Nanobody swaps against an HPF/RaiA family protein

The target is an HPF/RaiA family ribosome-associated protein from Sphingobacteriaceae.

Target sequence: MKIITLHSPIHIHELFNILQHKLNALFQERRQVDINFTISGHNDVIEISQHDLYDGVLFKLEIVGQELHITRNEHYVDDVNSLTVESILNDLFADVAGKRGTDLVQEG

Starting nanobody, numbered sequentially rather than by an antibody scheme: DVQLVESGGGLVQPGGSLRLSCAASGFTLSTYTMGWFRQAPGKEREFIGAILKGSGSTYYAVSEKGRFTISRDNSKNTLYLQMNSLRPEDTAVYYCAALRKGRGTLDEEYYDYWGQGTLVTVSS

Computed backbone of the complex, before any changes:
């Protein structure tokens, strides 16, 4: 699990809009294949999945207080597509942390 | 014994078309996600596209979008690659392969079964 500390509130709908507009385009640019991931959200939780290729949810994002929590599916930690999505999430949320927070906190 | 045998390769002129076949024996082809790959001389093997087990959904390398089509005929236990608008840079050995269950479609190390390859040469 990766934790991003925010200095100001961010609404989960902002993160959802970022992912909806950018995730699949960035993935296809990096992987050069026409795979699309499903981004679903309700309440304070966003889930990223691709049920043709993977069982279950690949990534879960949630806001807990002033923290953005990112949880990956550990069954796929060595999968090249899952690693690519994780890299994209890190890049996108480095920008969010730079605008909304000062440090990234990672708990083992 | 599990076996994949590619056929249909040969010499074709630029702008031409070719259909490759991949005959499977020892397993039911539709129960595996199947991929097509190619390797040009002096280059690493590259992914062309895949057809998923069951559903038959297809995924392609972006560079091949619109030129290549993957299909299967379950009654003949055979996978196909239709290649159109061929160019000299499409010259390569073409391989079919069966994907290890529960993995993504892009990384060739997750394909358990491979054919021997069939050579396609695109030249005037």
């Amino acid at each position: 699990m990766k934790i991003i500390t925010l200095h100001s509130p961010i609404h989960i709908h902002e993160l959802f809009n970022i992912l909806q507009h950018k995730l699949n385009a960035l993935f296809q640019e990096r992987r050069q294949v026409d795979i699309n991931f499903t981004i679903s959200g309700h309440n304070d939780v966003i889930e990223i999945s691709q049920h043709d290729l993977y069982d279950g949810v690949l990534f879960k994002l949630e806001i807990v207080g002033q923290e953005l929590h990112i949880t990956r599916n550990e069954h796929y930690v060595d999968d090249v597509n899952s690693l690519t999505v994780e890299s994209i999430l890190n890049d996108l949320f480095a920008d969010v942390a730079g605008k909304r927070g000062t440090d990234l906190v990672q708990e083992g | 014994d599990v076996q994949l045998v590619e056929s249909g390769g040969g010499l074709v002129q630029p702008g031409g078309s070719l259909r490759l076949s991949c005959a499977a024996s020892g397993f039911t082809l539709s129960t595996y996600t199947m991929g097509w790959f190619r390797q040009a001389p002096g280059k690493e093997r590259e992914f062309i596209g895949a057809i998923l087990k069951g559903s038959g959904s297809t995924y392609y390398a972006v560079s091949e979008k619109g030129r290549f089509t993957i299909s299967r005929d379950n009654s003949k236990n055979t996978l196909y690659l239709q290649m159109n608008s061929l160019r000299p840079e499409d010259t390569a050995v073409y391989y079919c392969a069966a994907l290890r269950k529960g993995r993504g479609t892009l990384d060739e190390e997750y394909y358990d079964y491979w054919g021997q390859g069939t050579l396609v040469t695109v030249s005037s």

Every structure and binding outcome here is computed, not measured.

The first mutant swaps Y to H at position 59, in the binder's CDR2. Y59 rests against target I35 and hydrogen bonds to target Q50 and D52. Grafting this swap onto the starting sequence, our working design, loosens its predicted grip. No reliable pose emerges, so the new contacts are unknown, but histidine may be too short to reach the tyrosine's partners. Y59 stays.

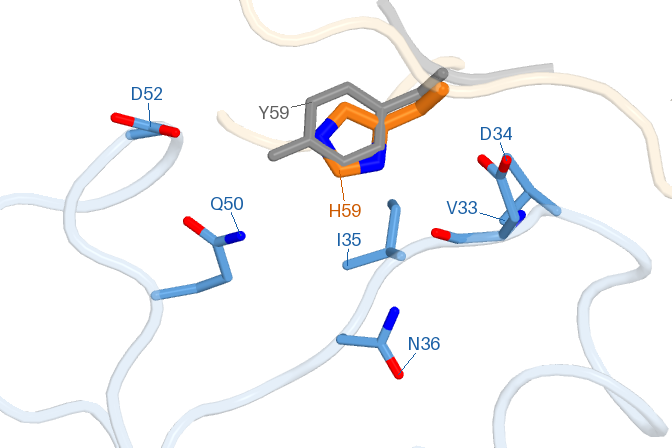
Y to H at position 59, with the old side chain gray, the new one orange and target residues including I35, Q50 and D52 blue. Throughout, dashed lines are the polar contacts of just the one model drawn; the text goes by what most predictions agree on, which may be fewer bonds.

Next comes Y to N at position 59, replacing the same tyrosine beside target I35, Q50 and D52. Once this swap is made, the binder is expected to grip about as tightly as the working design. N59 still touches I35 and now hydrogen bonds to the backbone and side chain of target D34. Binder S55 picks up target D52, and binder L106 settles against I35. These gains plausibly offset the losses, but the swap is not carried forward.

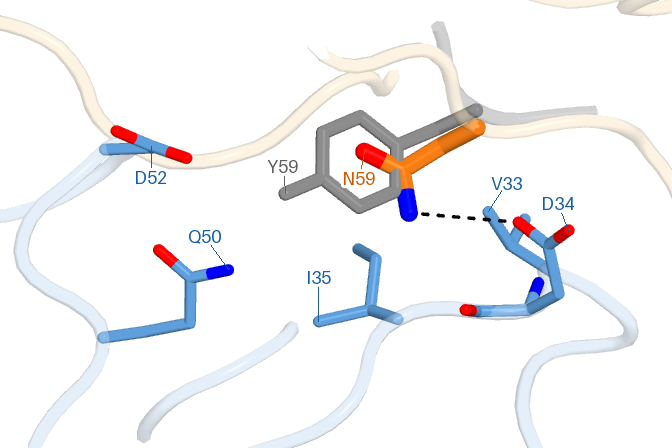
Y to N at position 59, with target D34, I35, Q50 and D52.

In CDR3, take L to G at position 106, where the leucine only grazes target R31, V33, I35 and N81. In silico, this mutant's affinity declines relative to the working design. Its placement on the target is uncertain. Glycine removes the side chain and frees the backbone, which could leave the loop less well organized.

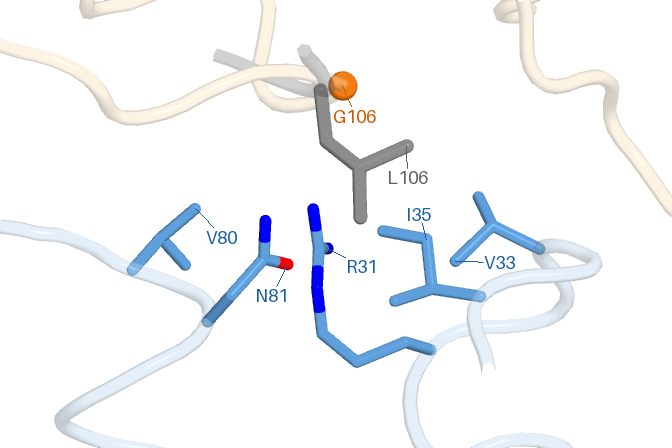
L to G at position 106, with target R31, V33, I35 and N81.

Another CDR3 mutant swaps R to Y at position 103, an arginine in light contact with target L53, D78 and D79. For this one, the prediction is looser binding. There is no dependable pose to inspect, though giving up a positive charge near two aspartates is a likely cost.

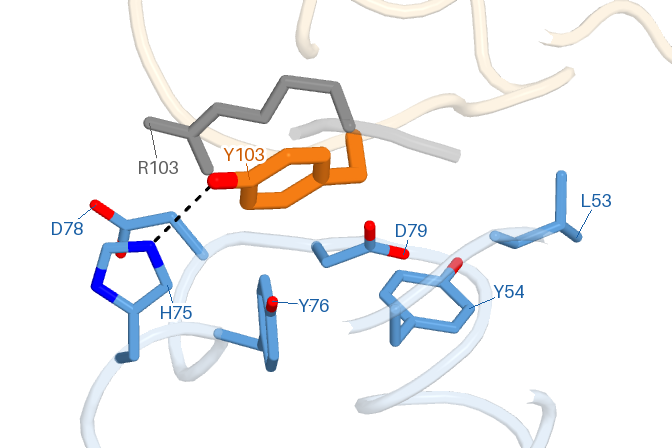
R to Y at position 103, with target L53, D78 and D79.

With L to T at position 106, a small, branched, polar residue replaces the leucine that brushes target R31, V33, I35 and N81. The computed verdict is that this weakens binding. The contacts cannot be assigned, but threonine may be too short to make use of either the nonpolar or the polar neighbors.

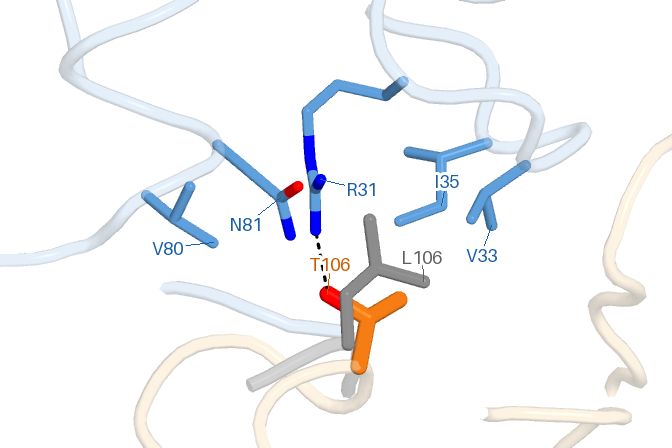
L to T at position 106, with target R31, V33, I35 and N81.

Swapping L to D at position 106 puts a negative charge where leucine skims that same patch. The binder bearing it is predicted to engage the target less tightly than the working design does. Again no trustworthy pose results. Perhaps stripping water from a carboxylate beside target V33 and I35 costs more than attraction to target R31 repays. The working design is still the starting sequence.

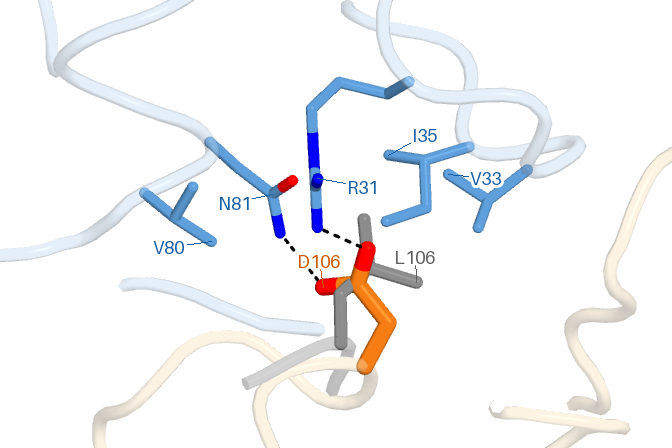
L to D at position 106, with target R31, V33, I35 and N81.

Back in CDR2, the swap is L to I at position 52, where the leucine lies against target D52 and L53. Grafting it onto the working design greatly improves the predicted grip. I52 keeps only the contact with D52, so the contacts don't explain the gain. Isoleucine branches closer to the backbone and might steady the loop, but that is conjecture. I52 joins the working design.

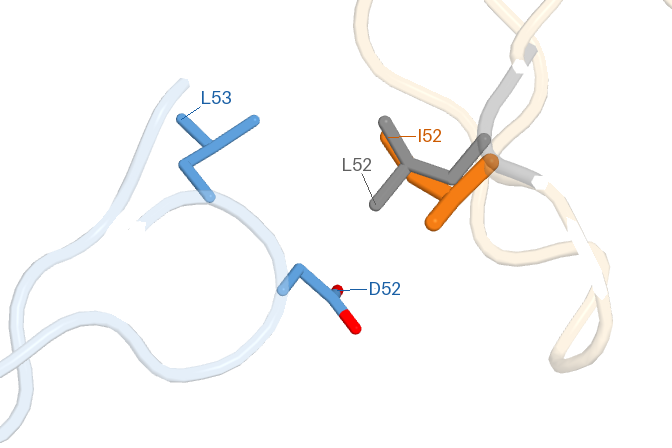
L to I at position 52, with target D52 and L53.

On this background comes Y to H at position 59 again. The tyrosine now touches target I35 and D52 and hydrogen bonds to Q50 and D52. With the swap made, the modelled binder grips more loosely than the working design. H59 has a hydrogen bond to the backbone of target D34, while binder G104 and D107 gain contacts with target Y54 and V80, respectively. Unlike tyrosine or asparagine, histidine misses I35, which may be why it falls short. Y59 is retained.

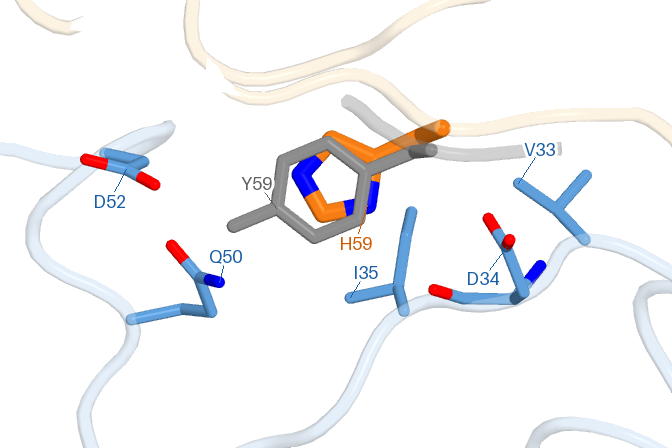
Y to H at position 59, with target D34, I35, Q50 and D52.

Now consider G to R at position 102, a CDR3 glycine with no consistent target contact. Computed affinity improves over the working design. R102 itself only brushes target D79, but binder R103 gains a hydrogen bond to the backbone of target Y54 and leans on target Y76, while binder I52 leaves target D52. The benefit may come from a repositioned loop and extra positive charge facing an acidic surface. R102 is carried forward.

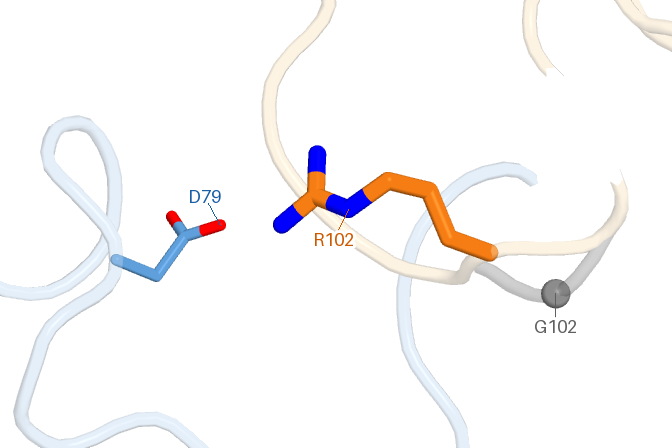
G to R at position 102, with target D79.

The next mutant swaps G to L at position 104, where the glycine's backbone hydrogen bonds to that of target L53. Here the prediction is looser binding than the working design. L104 nestles against target I35 and L53, binder I52 and Y59 also reach L53, and binder R102 forms a salt bridge with target D78. However, binder R103 loses its hydrogen bonds to the target backbone at D52 and Y54. The added bulk seems to disturb the loop's fit, and G104 stays.

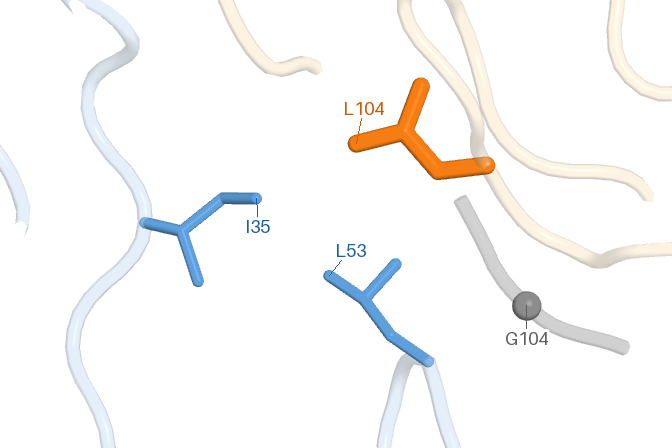
G to L at position 104, with the old binder overlaid on the new pose beside target I35 and L53.

Then there is L to N at position 106, where the leucine by now sits against target L53. The modelling suggests that this strengthens binding. N106 contacts target V33 and hydrogen bonds to target N81. Binder R102 takes over from R103 in bonding to the target backbone at H51 and D52, and binder Y59 gains contact with target L53. A neutral amide probably suits this partly polar spot: it reaches farther than threonine and, unlike aspartate, can donate hydrogen bonds. Those residues were tried on an earlier background, though, so the comparison is imperfect. N106 enters the working design.

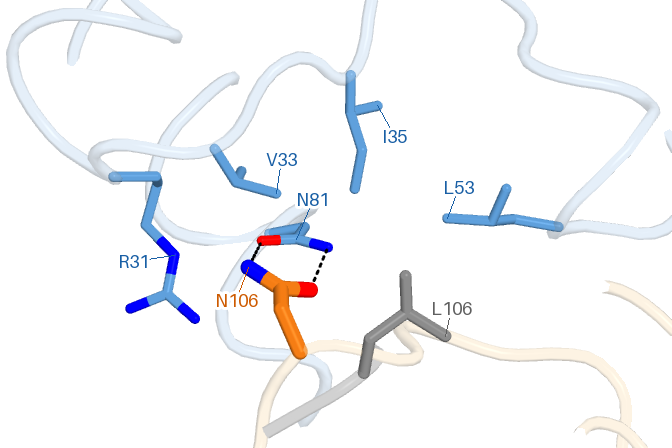
L to N at position 106, with target V33, L53 and N81.

Swapping N to I at position 106 replaces that amide, which touches target V33 and bonds to N81, with a hydrocarbon. The resulting binder is expected to engage the target less tightly than the working design. I106 turns to target L53, as leucine did, and binder R102 loses its bonds to the target backbone at H51 and D52. This partial return to the earlier arrangement suggests that residue 106 influences how the whole loop sits. N106 stays.

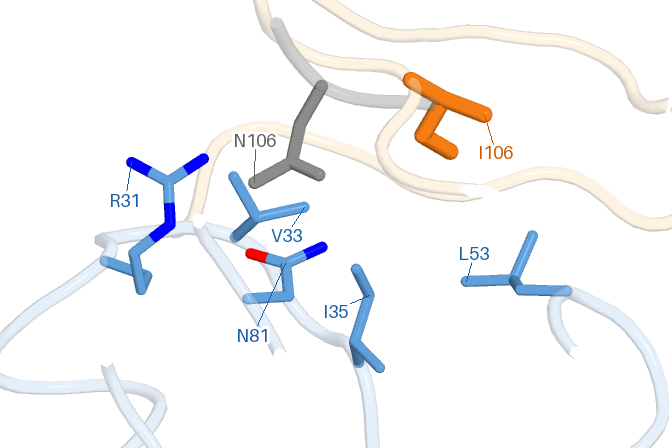
N to I at position 106, with target V33, L53 and N81.

With N to H at position 106, a polar ring takes the asparagine's place next to target V33 and N81. Grafting it onto the working design loosens the modelled grip. H106 keeps V33 but hydrogen bonds to target R31 instead of N81, and binder Y59 and T105 both lose touch with target L53. Polarity alone appears insufficient without the appropriate size and bonding direction, and the swap is dropped.

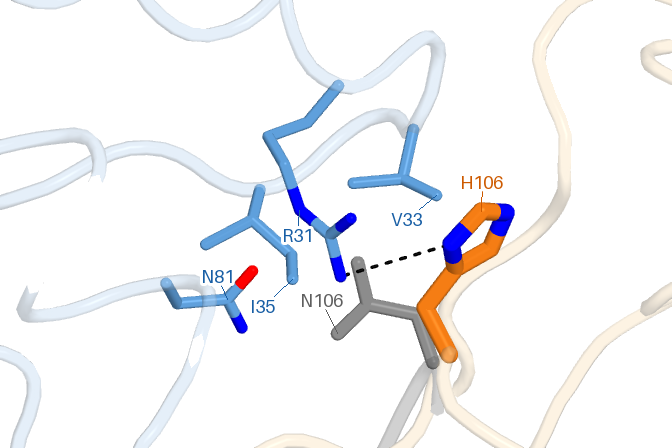
N to H at position 106, with target R31, V33 and N81.

Next is G to R at position 104. In the working design, this glycine's backbone hydrogen bonds to target Y54 and D79. In silico, affinity falls sharply. R104 lies against D79 without forming a salt bridge, and the glycine's hydrogen bonds are gone. Binder R102 also loses its bond to the backbone of target Y54. Positive charge apparently cannot compensate where the loop's backbone needs to approach closely.

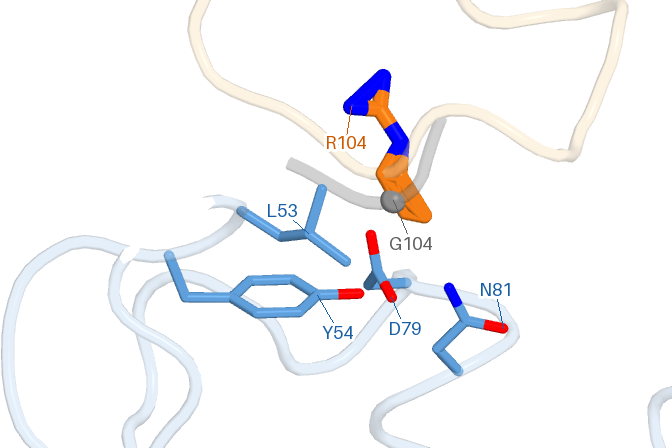
G to R at position 104, with target L53, Y54, D79 and N81.

The swap of G to L at position 104 returns, this time with N106 present and the glycine bonded to target Y54 and D79. The prediction is far looser binding than the working design. L104 touches target I35 and L53 and bonds through its backbone to target N81. Binder R102 gains a salt bridge with target D78 but loses its hold on target H51, D52 and L53. Every replacement tried at 104 disrupts a nearby arginine, so glycine's small size or backbone freedom probably supports the loop's shape. G104 is kept.

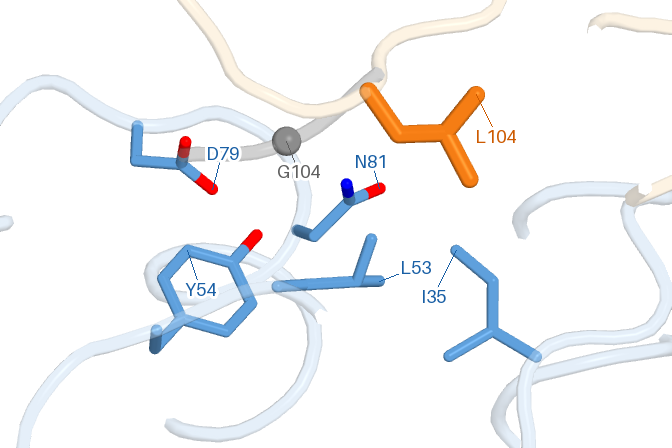
G to L at position 104, with target I35, L53, Y54, D79 and N81.

Now take R to Y at position 102. The arginine hydrogen bonds to the target backbone at H51, D52 and Y54, lies along target L53 and D55, and forms a salt bridge with D55, while its own backbone bonds to target Y76. The calculation says this swap weakens binding. Y102 spreads across target D52 through D55 and keeps the Y76 bond, but lacks the other hydrogen bonds and the salt bridge. Binder D107 also loses its salt bridge with target R31. Covering the surface seems a poor substitute for arginine's charge and multiple donors.

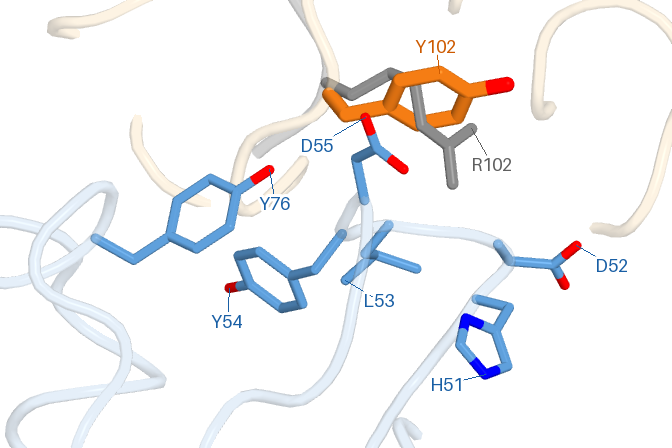
R to Y at position 102, with target H51 through D55 and Y76.

Swapping R to V at position 102 puts a short nonpolar residue in place of the arginine spanning target H51 through D55. This binder is predicted to engage the target much less tightly than the working design. V102 touches target Y54 and D55 and retains the backbone bond to Y76, while binder S55 loses target D52 and binder R103 loses its salt bridge with target D79. Valine offers neither arginine's polar network nor tyrosine's broad surface, which may explain the larger drop. R102 stays.

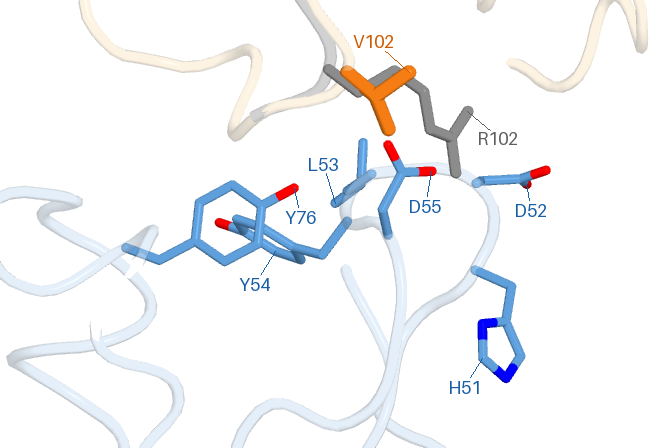
R to V at position 102, with target H51 through D55 and Y76.

In CDR2, the swap is S to Y at position 55, where the serine hydrogen bonds to target D52. Grafting it onto the working design greatly loosens the predicted grip. The binder shifts on the target, its Y55 lands against target D55, and its Y59 loses the hydrogen bonds to target Q50 and D52. The ring is probably too large for the original arrangement, so S55 is retained.

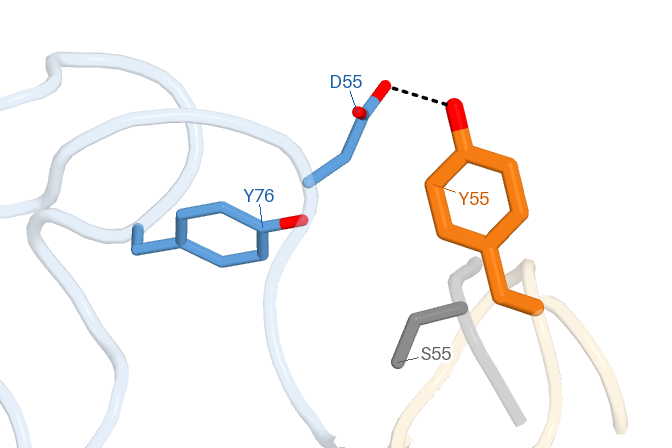
S to Y at position 55, with the old binder overlaid on the new pose beside target D55 and Y76.

The best design overall carries L to I at position 52, G to R at position 102 and L to N at position 106. It is predicted to bind far better than the start, and its interface is modelled with confidence.

Final sequence: DVQLVESGGGLVQPGGSLRLSCAASGFTLSTYTMGWFRQAPGKEREFIGAIIKGSGSTYYAVSEKGRFTISRDNSKNTLYLQMNSLRPEDTAVYYCAALRKRRGTNDEEYYDYWGQGTLVTVSS

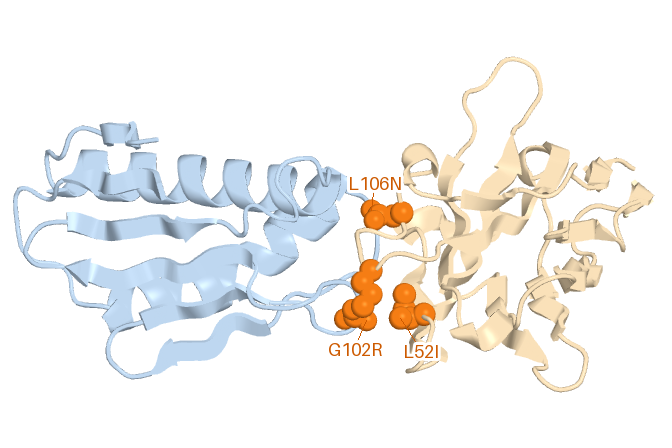
The final complex, with the target pale blue, the binder pale orange and the side chains that differ from the start as orange spheres.

So what does this target want? The predictions favor a CDR3 that fits closely against its acidic loops. Binder R102 supplies a long, positive side chain that bonds to the target backbone and pairs with target D55, while binder R103 pairs with target D78 and D79. Binder position 104 does best as glycine, and 106 as a neutral amide reaching target V33 and N81.

In CDR2, the predictions favor isoleucine at 52, for reasons the contacts leave open, and a small hydrogen bonding residue at 55 facing target D52. Tyrosine at 59 links target I35, Q50 and D52, although asparagine does about as well on the starting background. Binder framework residues F47, Y60, V62 and K65 hold target Q32 through D34, and binder S57, T105, D107 and Y110 add further contacts, but none of these is varied here.

The swaps the predictions discourage are bulk at binder positions 55 and 104, histidine at 59, uncharged replacements for either arginine, and very small, acidic, nonpolar or ring-shaped residues at 106. In these models, extra contact at one position seldom pays when it costs the neighbors their hydrogen bonds.